The binder covers a mostly helical surface of BotR, a toxin-associated regulator from Clostridium, where aliphatic and aromatic side chains lie among lysines and histidines. The starting design is an acidic minibinder of 81 residues. Every structure and binding outcome here is a computed prediction, and none has been measured.

Target sequence: MNLTELIADSKANHKYFEIICSKYSKKINFLVKSFNIELYRNDLLLFLWQLIKKINSSDFKSEQALHSYINISLKNYCINLYNKYHKNNRITYNSLLTDIEIDKNFSYNTIDNSSLIFDDLIVNLSEKQKKIIIMRYKYCLTDYEIASSLHVSRQAVHKNRVAALNKLHKSLIS

Starting binder, the initial lead: SDDNEVEFYFLLEIIYDIYLLSQRSPSSSDDDDDDKFDGPMTRPELFSHFKQVRREFFPDESRSLSDEEWEDEFNDYFFNF

A model of the two together, with the target as the first chain:
Amino acid sequence: MNLTELIADSKANHKYFEIICSKYSKKINFLVKSFNIELYRNDLLLFLWQLIKKINSSDFKSEQALHSYINISLKNYCINLYNKYHKNNRITYNSLLTDIEIDKNFSYNTIDNSSLIFDDLIVNLSEKQKKIIIMRYKYCLTDYEIASSLHVSRQAVHKNRVAALNKLHKSLIS
Amino acid sequence: SDDNEVEFYFLLEIIYDIYLLSQRSPSSSDDDDDDKFDGPMTRPELFSHFKQVRREFFPDESRSLSDEEWEDEFNDYFFNF
Repeated sequence: MNLTELIADSKANHKYFEIICSKYSKKINFLVKSFNIELYRNDLLLFLWQLIKKINSSDFKSEQALHSYINISLKNYCINLYNKYHKNNRITYNSLLTDIEIDKNFSYNTIDNSSLIFDDLIVNLSEKQKKIIIMRYKYCLTDYEIASSLHVSRQAVHKNRVAALNKLHKSLIS
Repeated sequence: SDDNEVEFYFLLEIIYDIYLLSQRSPSSSDDDDDDKFDGPMTRPELFSHFKQVRREFFPDESRSLSDEEWEDEFNDYFFNF
């Protein structure tokens, strides 16, 4: 039974929604872990239910287009959940990092909120590159938010992030 | 334990961004004398990095994975819906 049929049938019988959830269970697990929103798994499942109820399958050119729409919608909702429930950490991090604290305290090992494995990975990056990688991947800030916090252009953030990723790539190869 | 799992997924995002950036052609702009990205990372190389990182974070679980389970986990993290 393809996804188009499952969605159509689920509007009459909720057991087909359980089948749809099973098809997306691995993606849901990946997303809630990736965005650190495990506590809000049920909110994501409710969103999926509401999304399936609203979808008109005839609006999509193919099963792959329908899958892509659902995946993009799930990812976007996870970003919204992250922003809603982790906003204080982002605001607090920006306040801590944007002014005197960032510039004086980048060697600031007092922020011990990660395993030594992550810290070992980034140890050979420049001070600015470490800030950008930490802000982008550990605190989930966008390049725009990082640029605002560091008072630099988005292009400068992107260039430094790409350079940092290239150094990390070379470390992974060795 | 929960922090270790979160860190694992942040590292996977870093590795995936490296993979995606390596698929882009080198810049032909005048600003290409900075840190250029090395040649493309292949899918087998991405898988090798995934396995290395997973073994570092979850060594006991990783020892018990079959070849099929490794492939399933890799595809779940990077490619499957």

Substitutions are always in the binder, and each design is made from the current lead and compared with it.

## Positions 18 and 24

In the binder's first helix, I18 rests against target L165, L168 and H169, while R24 only grazes target H158. How does predicted binding shift, if at all, with I18->Q/R24->T?

It shifts far downward, and the binder can no longer be placed reliably. A polar amide probably suits the leucine patch poorly, though R24->T may share the blame.

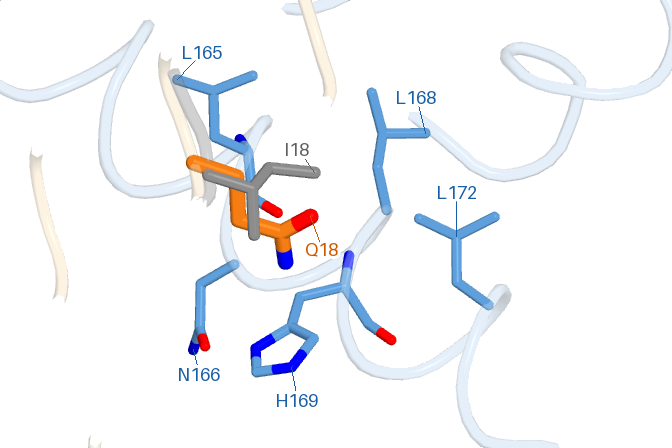
I18->Q is overlaid on the lead's pose near target L165, L168 and H169, with the old side chain gray, the new one orange and target residues blue. Here and below, any dashes link polar atoms that lie close in one sampled model; only those that persist from model to model count as bonds in the text.

## Position 49

H49, in the binder's second helix, lies against target L172. What is the predicted outcome of H49->Y?

Binding is essentially unchanged, so the lead stays. In an adjusted pose, tyrosine keeps the L172 contact and hydrogen-bonds to that residue's backbone, while binder E7 gains a hydrogen bond to target S115. Extra hydrogen bonds need not help, perhaps because they replace bonds to water.

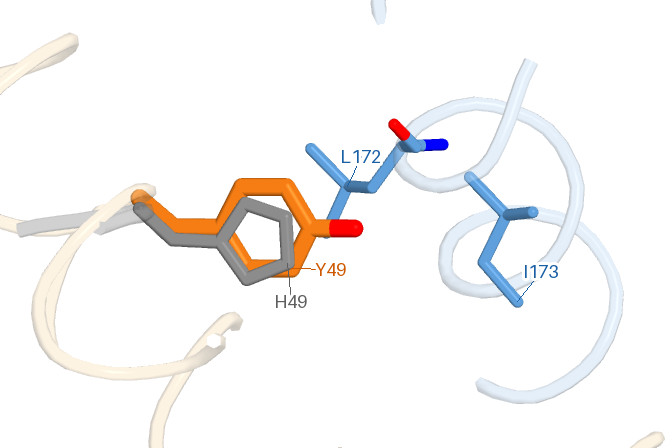
H49->Y is shown beside target L172 and I173.

## Positions 9, 21 and 41

On the binder's first helix, Y9 meets target F30 and S34, and L21 meets target V162 and L165. Binder loop residue M41 touches target H169. Would Y9->W/L21->F/M41->T make the binder better?

Probably not; it looks worse in the prediction, with no dependable placement. Larger rings may crowd the helix face, and threonine lacks methionine's reach, but these effects cannot be separated.

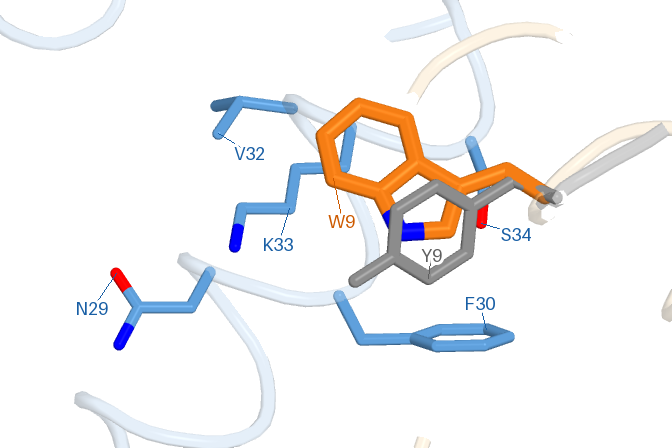
Y9->W is overlaid on the lead's pose near target F30, K33 and S34.

## Positions 4 and 14

In the binder's first helix, N4 brushes target S115 and I14 sits against target Y137. Does N4->R/I14->Y lose predicted affinity?

Yes, a great deal is lost, and the model finds no convincing pose. Tyrosine may be too bulky for the space isoleucine fills, although the arginine could also contribute.

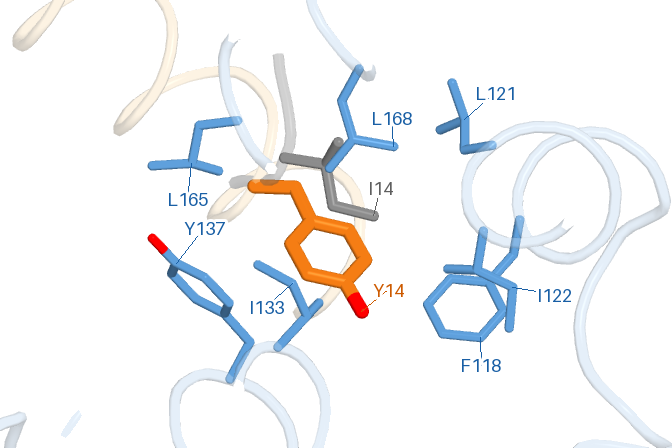
I14->Y is shown among target F118, L121, Y137 and L165.

## Position 57

F57, in the binder's second helix, leans on target I117. Does F57->A move predicted binding either way?

It hardly moves. The binder resettles, and alanine makes no lasting contact with the target. Losing a whole ring at so little cost suggests that this contact is peripheral. The lead keeps its phenylalanine.

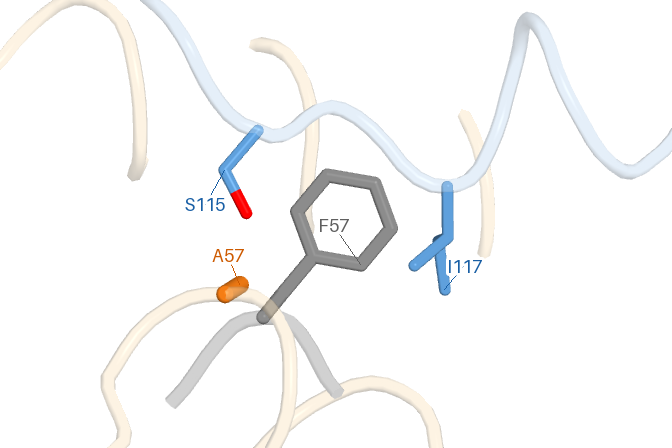
F57->A is shown near target S115 and I117.

## Position 56

Next door in the same helix, binder E56 only skims target I117. How does E56->A fare in the prediction?

Binding stays about level, and the substitution is not kept. The pose changes and alanine settles against I117. A methyl group suits that nonpolar neighbour, but probably buries too little surface to matter.

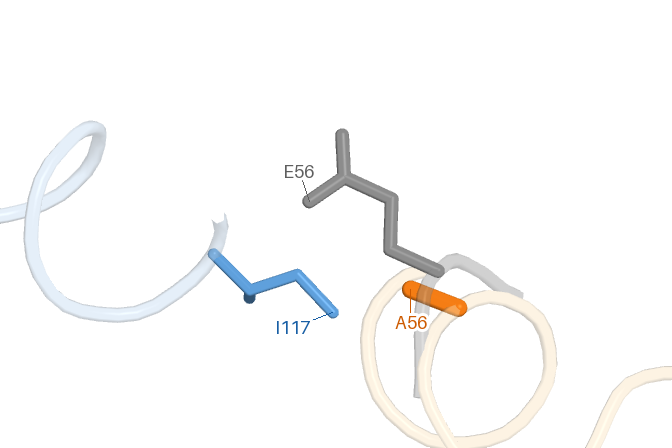
E56->A is shown beside target I117.

## Positions 18, 35 and 37

Binder I18 contacts target L165, L168 and H169. In the binder's long loop, D35 grazes target A163, and F37 lies over target L165, N166 and H169. Would I18->A/D35->A/F37->W improve the binder?

Probably not; predicted binding is worse and the placement becomes uncertain. Alanine at 18 may leave a gap that a bigger ring at 37 cannot fill, though no substitution is isolated here.

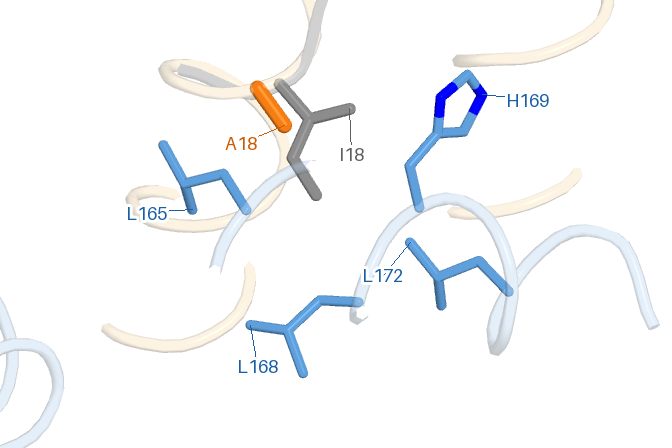
I18->A is overlaid on the lead's pose near target L165, L168 and H169.

## Position 21

L21, in the binder's first helix, touches target V162 and L165. Does L21->I cost any predicted affinity?

No, affinity is roughly preserved, and the lead stands. In the altered pose, isoleucine keeps V162 but leaves L165. The site appears to accept a differently branched side chain of the same size.

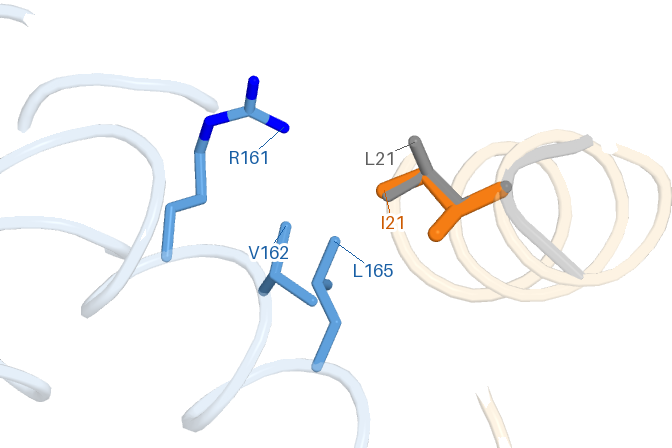
L21->I is shown near target R161, V162 and L165.

## Positions 11, 14 and 76

Binder L11 and I14, in the first helix, lie against target F118 and Y137 respectively. D76, in the fourth helix, has slight contact with target K26. Which way does predicted binding go with L11->W/I14->R/D76->P?

It goes sharply downward, leaving no trustworthy pose. Each substitution offers a possible cause: tryptophan adds bulk, arginine brings charge to a nonpolar contact, and proline tends to break helices.

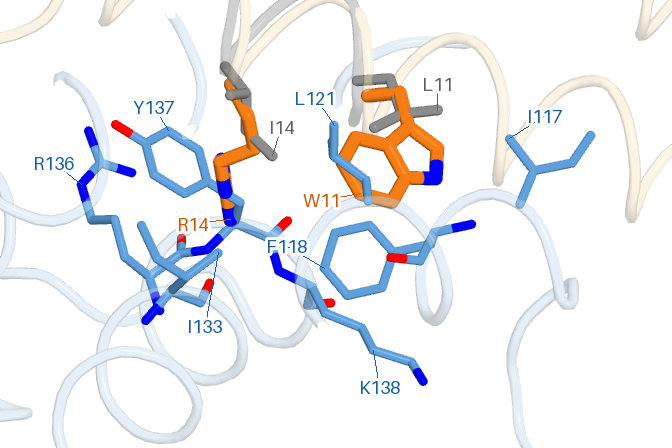
L11->W and I14->R are overlaid on the lead's pose near target I117, F118 and Y137.

## Valine at position 13

E13, in the binder's first helix, makes only glancing contact with target Y137. What outcome is predicted for E13->V?

Binding is much the same, so valine is not adopted. It does fit against Y137, but the added nonpolar contact may just offset valine's weaker preference for helices.

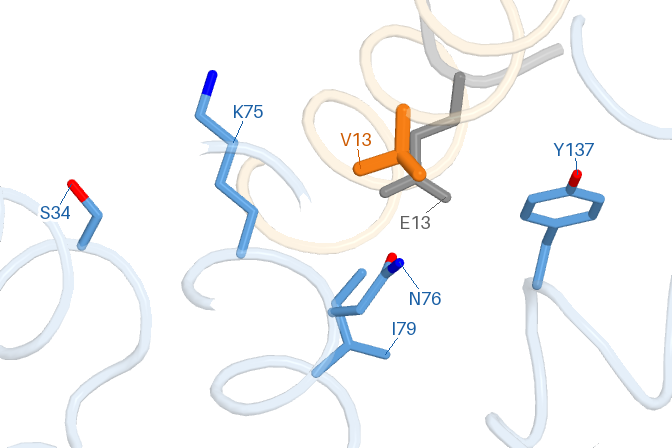
E13->V is shown near target S34, K75 and Y137.

## Lysine at position 13

The lead still has E13 at the fringe of target Y137. Would reversing its charge with E13->K make a better binder?

Probably not; predicted binding looks unchanged, and glutamate stays. Lysine touches target S34 and hydrogen-bonds to the backbones of S34 and Y137, while the binder moves and its L21 loses target L165. With acidic, basic and nonpolar residues performing alike, position 13 seems permissive.

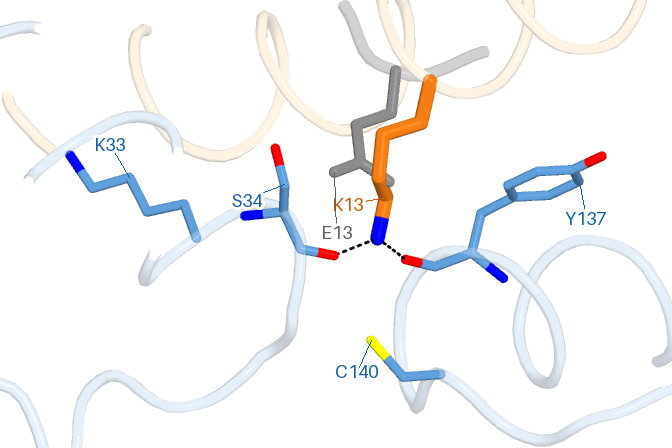
E13->K is shown near target K33, S34 and Y137.

## Positions 3 and 39

D3, in the binder's first helix, has no consistent target contact, and G39, in its long loop, just reaches target H169. Does D3->E/G39->K lose predicted affinity?

No, it gains affinity and becomes the current lead. E3 still has no steady partner, but the backbone of K39 hydrogen-bonds to H169. As the pose adjusts, binder D38 forms a salt bridge with target K170 and binder E7 hydrogen-bonds to target S115, while binder L21 loses target L165. Replacing a flexible glycine may steady the loop, though neither substitution is tried alone.

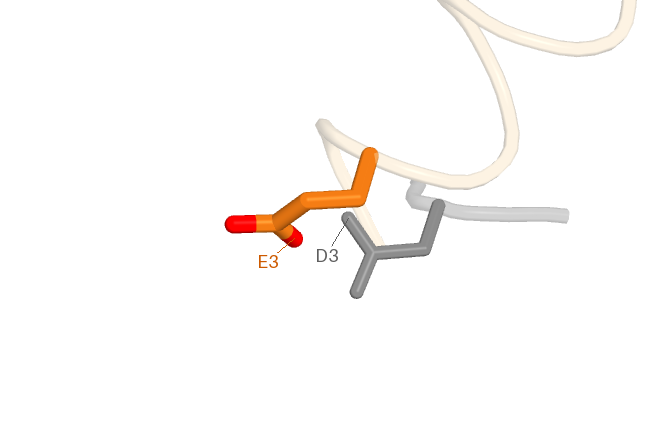
D3->E is shown, with no target residue close enough to be drawn.

## Position 18

Binder I18 still occupies the patch formed by target L165, L168 and H169. How does predicted binding respond to I18->V?

It barely shifts, and isoleucine stays. Valine keeps L165 and H169 but not L168. The binder repositions, bringing its E7, L21 and M41 against target S114, L165 and L172 respectively. Binder F37 leaves L165, and salt bridges from binder D38 and D76 to target K170 and K26 disappear. A slightly smaller hydrophobe seems tolerable, perhaps because its neighbours compensate.

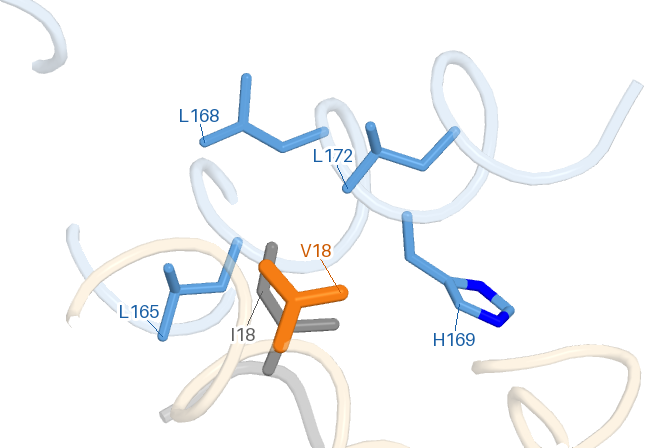
I18->V is shown near target L165, L168, H169 and L172.

## Positions 2, 14 and 35

In the current lead, helical I14 contacts target F118 and Y137, loop residue D35 brushes target K159 and V162, and D2 has no regular partner. What is predicted for D2->N/I14->Q/D35->S?

Binding is severely impaired, with no reliable placement. Designs replacing I14 with tyrosine, arginine or glutamine all fall far behind, suggesting a need for a compact hydrophobe. Each carries other substitutions, however, and this one also removes acidic groups from a binder facing a lysine-rich target.

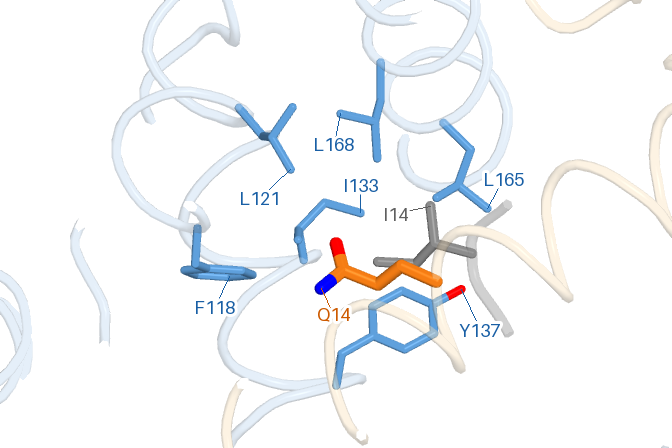
I14->Q is shown among target F118, L121, I133 and Y137.

## Position 10

F10, in the binder's first helix, lies against target F118, Y137 and K138. Would F10->L make the binder better?

Probably, yes; predicted binding improves, and this design becomes the current lead. Leucine keeps F118 and Y137 but gives up K138. In the new pose, binder V6 meets target K33, and binder E7 trades its hydrogen bond with target S115 for bonds to the backbones of target L116 and I117. The salt bridge from binder D76 to target K26 is lost. The smaller side chain may let the helix seat more favorably.

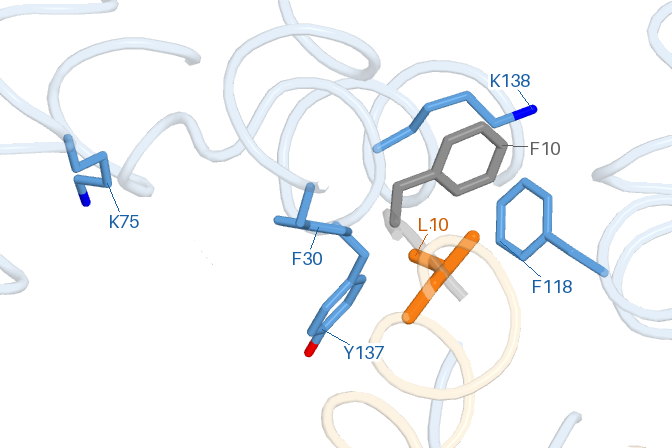
F10->L is shown near target F118, Y137 and K138.

## Position 7

E7, in the binder's first helix, now touches target S114, S115, I117 and F118, and hydrogen-bonds to the backbones of target L116, I117 and F118. Does E7->I lose predicted affinity?

Yes, affinity is lost, so glutamate stays. Isoleucine touches S114 and F118 but cannot make those hydrogen bonds. Binder F57 gains target S114, yet binder L11 loses target I117, binder I14 loses target F118, and the backbone of binder D38 loses its bond to target N166. The carboxylate probably anchors the binder by accepting hydrogen bonds from backbone amides at the start of a target helix.

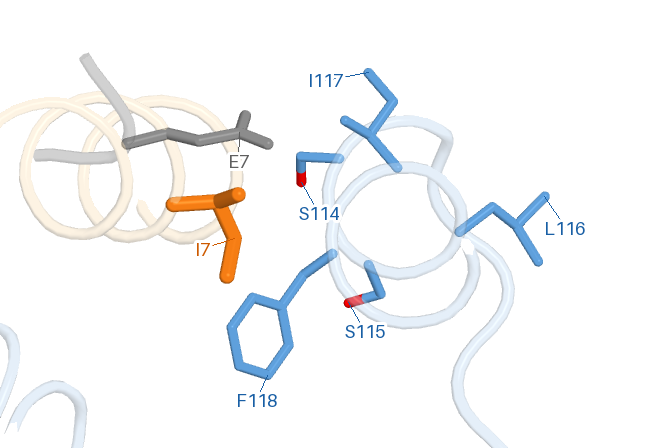
E7->I is shown beside target S114, S115, L116, I117 and F118.

## Positions 25, 36 and 53

Binder S25, in the long loop, and V53, in the second helix, have no stable target contacts, while loop residue K36 skims target V162 and N166. How does predicted binding shift with S25->Y/K36->R/V53->F?

It shifts upward, and the lead takes all three substitutions. Y25 lies against target H158 and V162 and hydrogen-bonds to H158. The backbone of R36 hydrogen-bonds to N166, and F53 lightly touches target I117 and L172. Tyrosine plausibly helps by covering more target surface, but its share cannot be separated from the others.

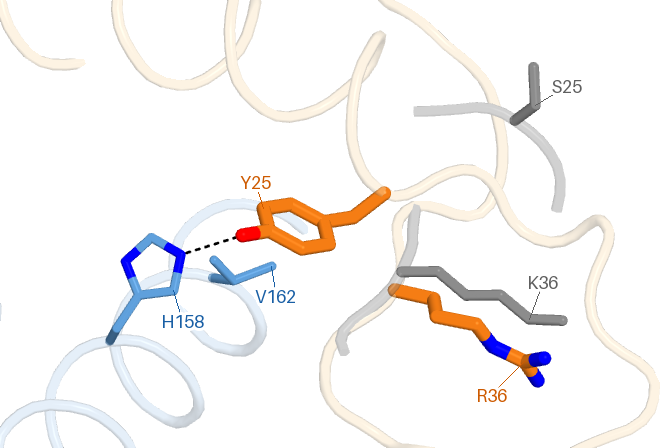
S25->Y and K36->R are shown in the new pose near target H158 and V162.

## What the predictions favor

That design is the best overall. It carries D3->E/F10->L/S25->Y/K36->R/G39->K/V53->F and is predicted to bind far better than the start, with a confidently modelled interface.

Final binder: SDENEVEFYLLLEIIYDIYLLSQRYPSSSDDDDDDRFDKPMTRPELFSHFKQFRREFFPDESRSLSDEEWEDEFNDYFFNF

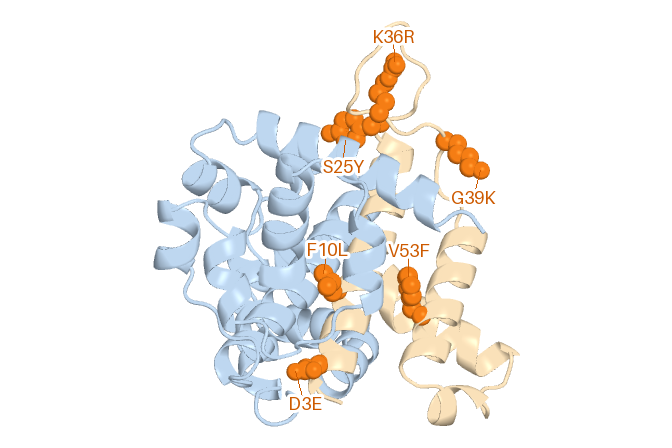
The final complex is shown with the target pale blue, the binder pale orange and side chains that differ from the start as orange spheres.

The predictions favor a first helix that presents moderately sized aliphatic side chains. Binder L10, L11 and I14 cover the area around target I117, F118 and Y137, and binder I18 covers target L165, L168 and H169. Leucine does better than phenylalanine at 10, and valine is tolerated at 18.

Polar anchors flank this core. Binder E7 bonds to the backbone of target L116 through F118, and isoleucine is a poorer choice there. Binder D17, never varied, hydrogen-bonds to target Y137 and forms a salt bridge with target R161.

In the long loop, the favored design places Y25 at target H158, F37 over target L165 and D38 beside target K170, with backbone hydrogen bonds to target N166. The individual worth of these contacts is untested. Binder positions 13, 21, 49, 56 and 57 accept the single substitutions tried without a clear gain.

The predictions argue against removing the carboxylate at 7 and, less firmly because other substitutions came along, against bulky or polar residues at 14 and polar or very small ones at 18.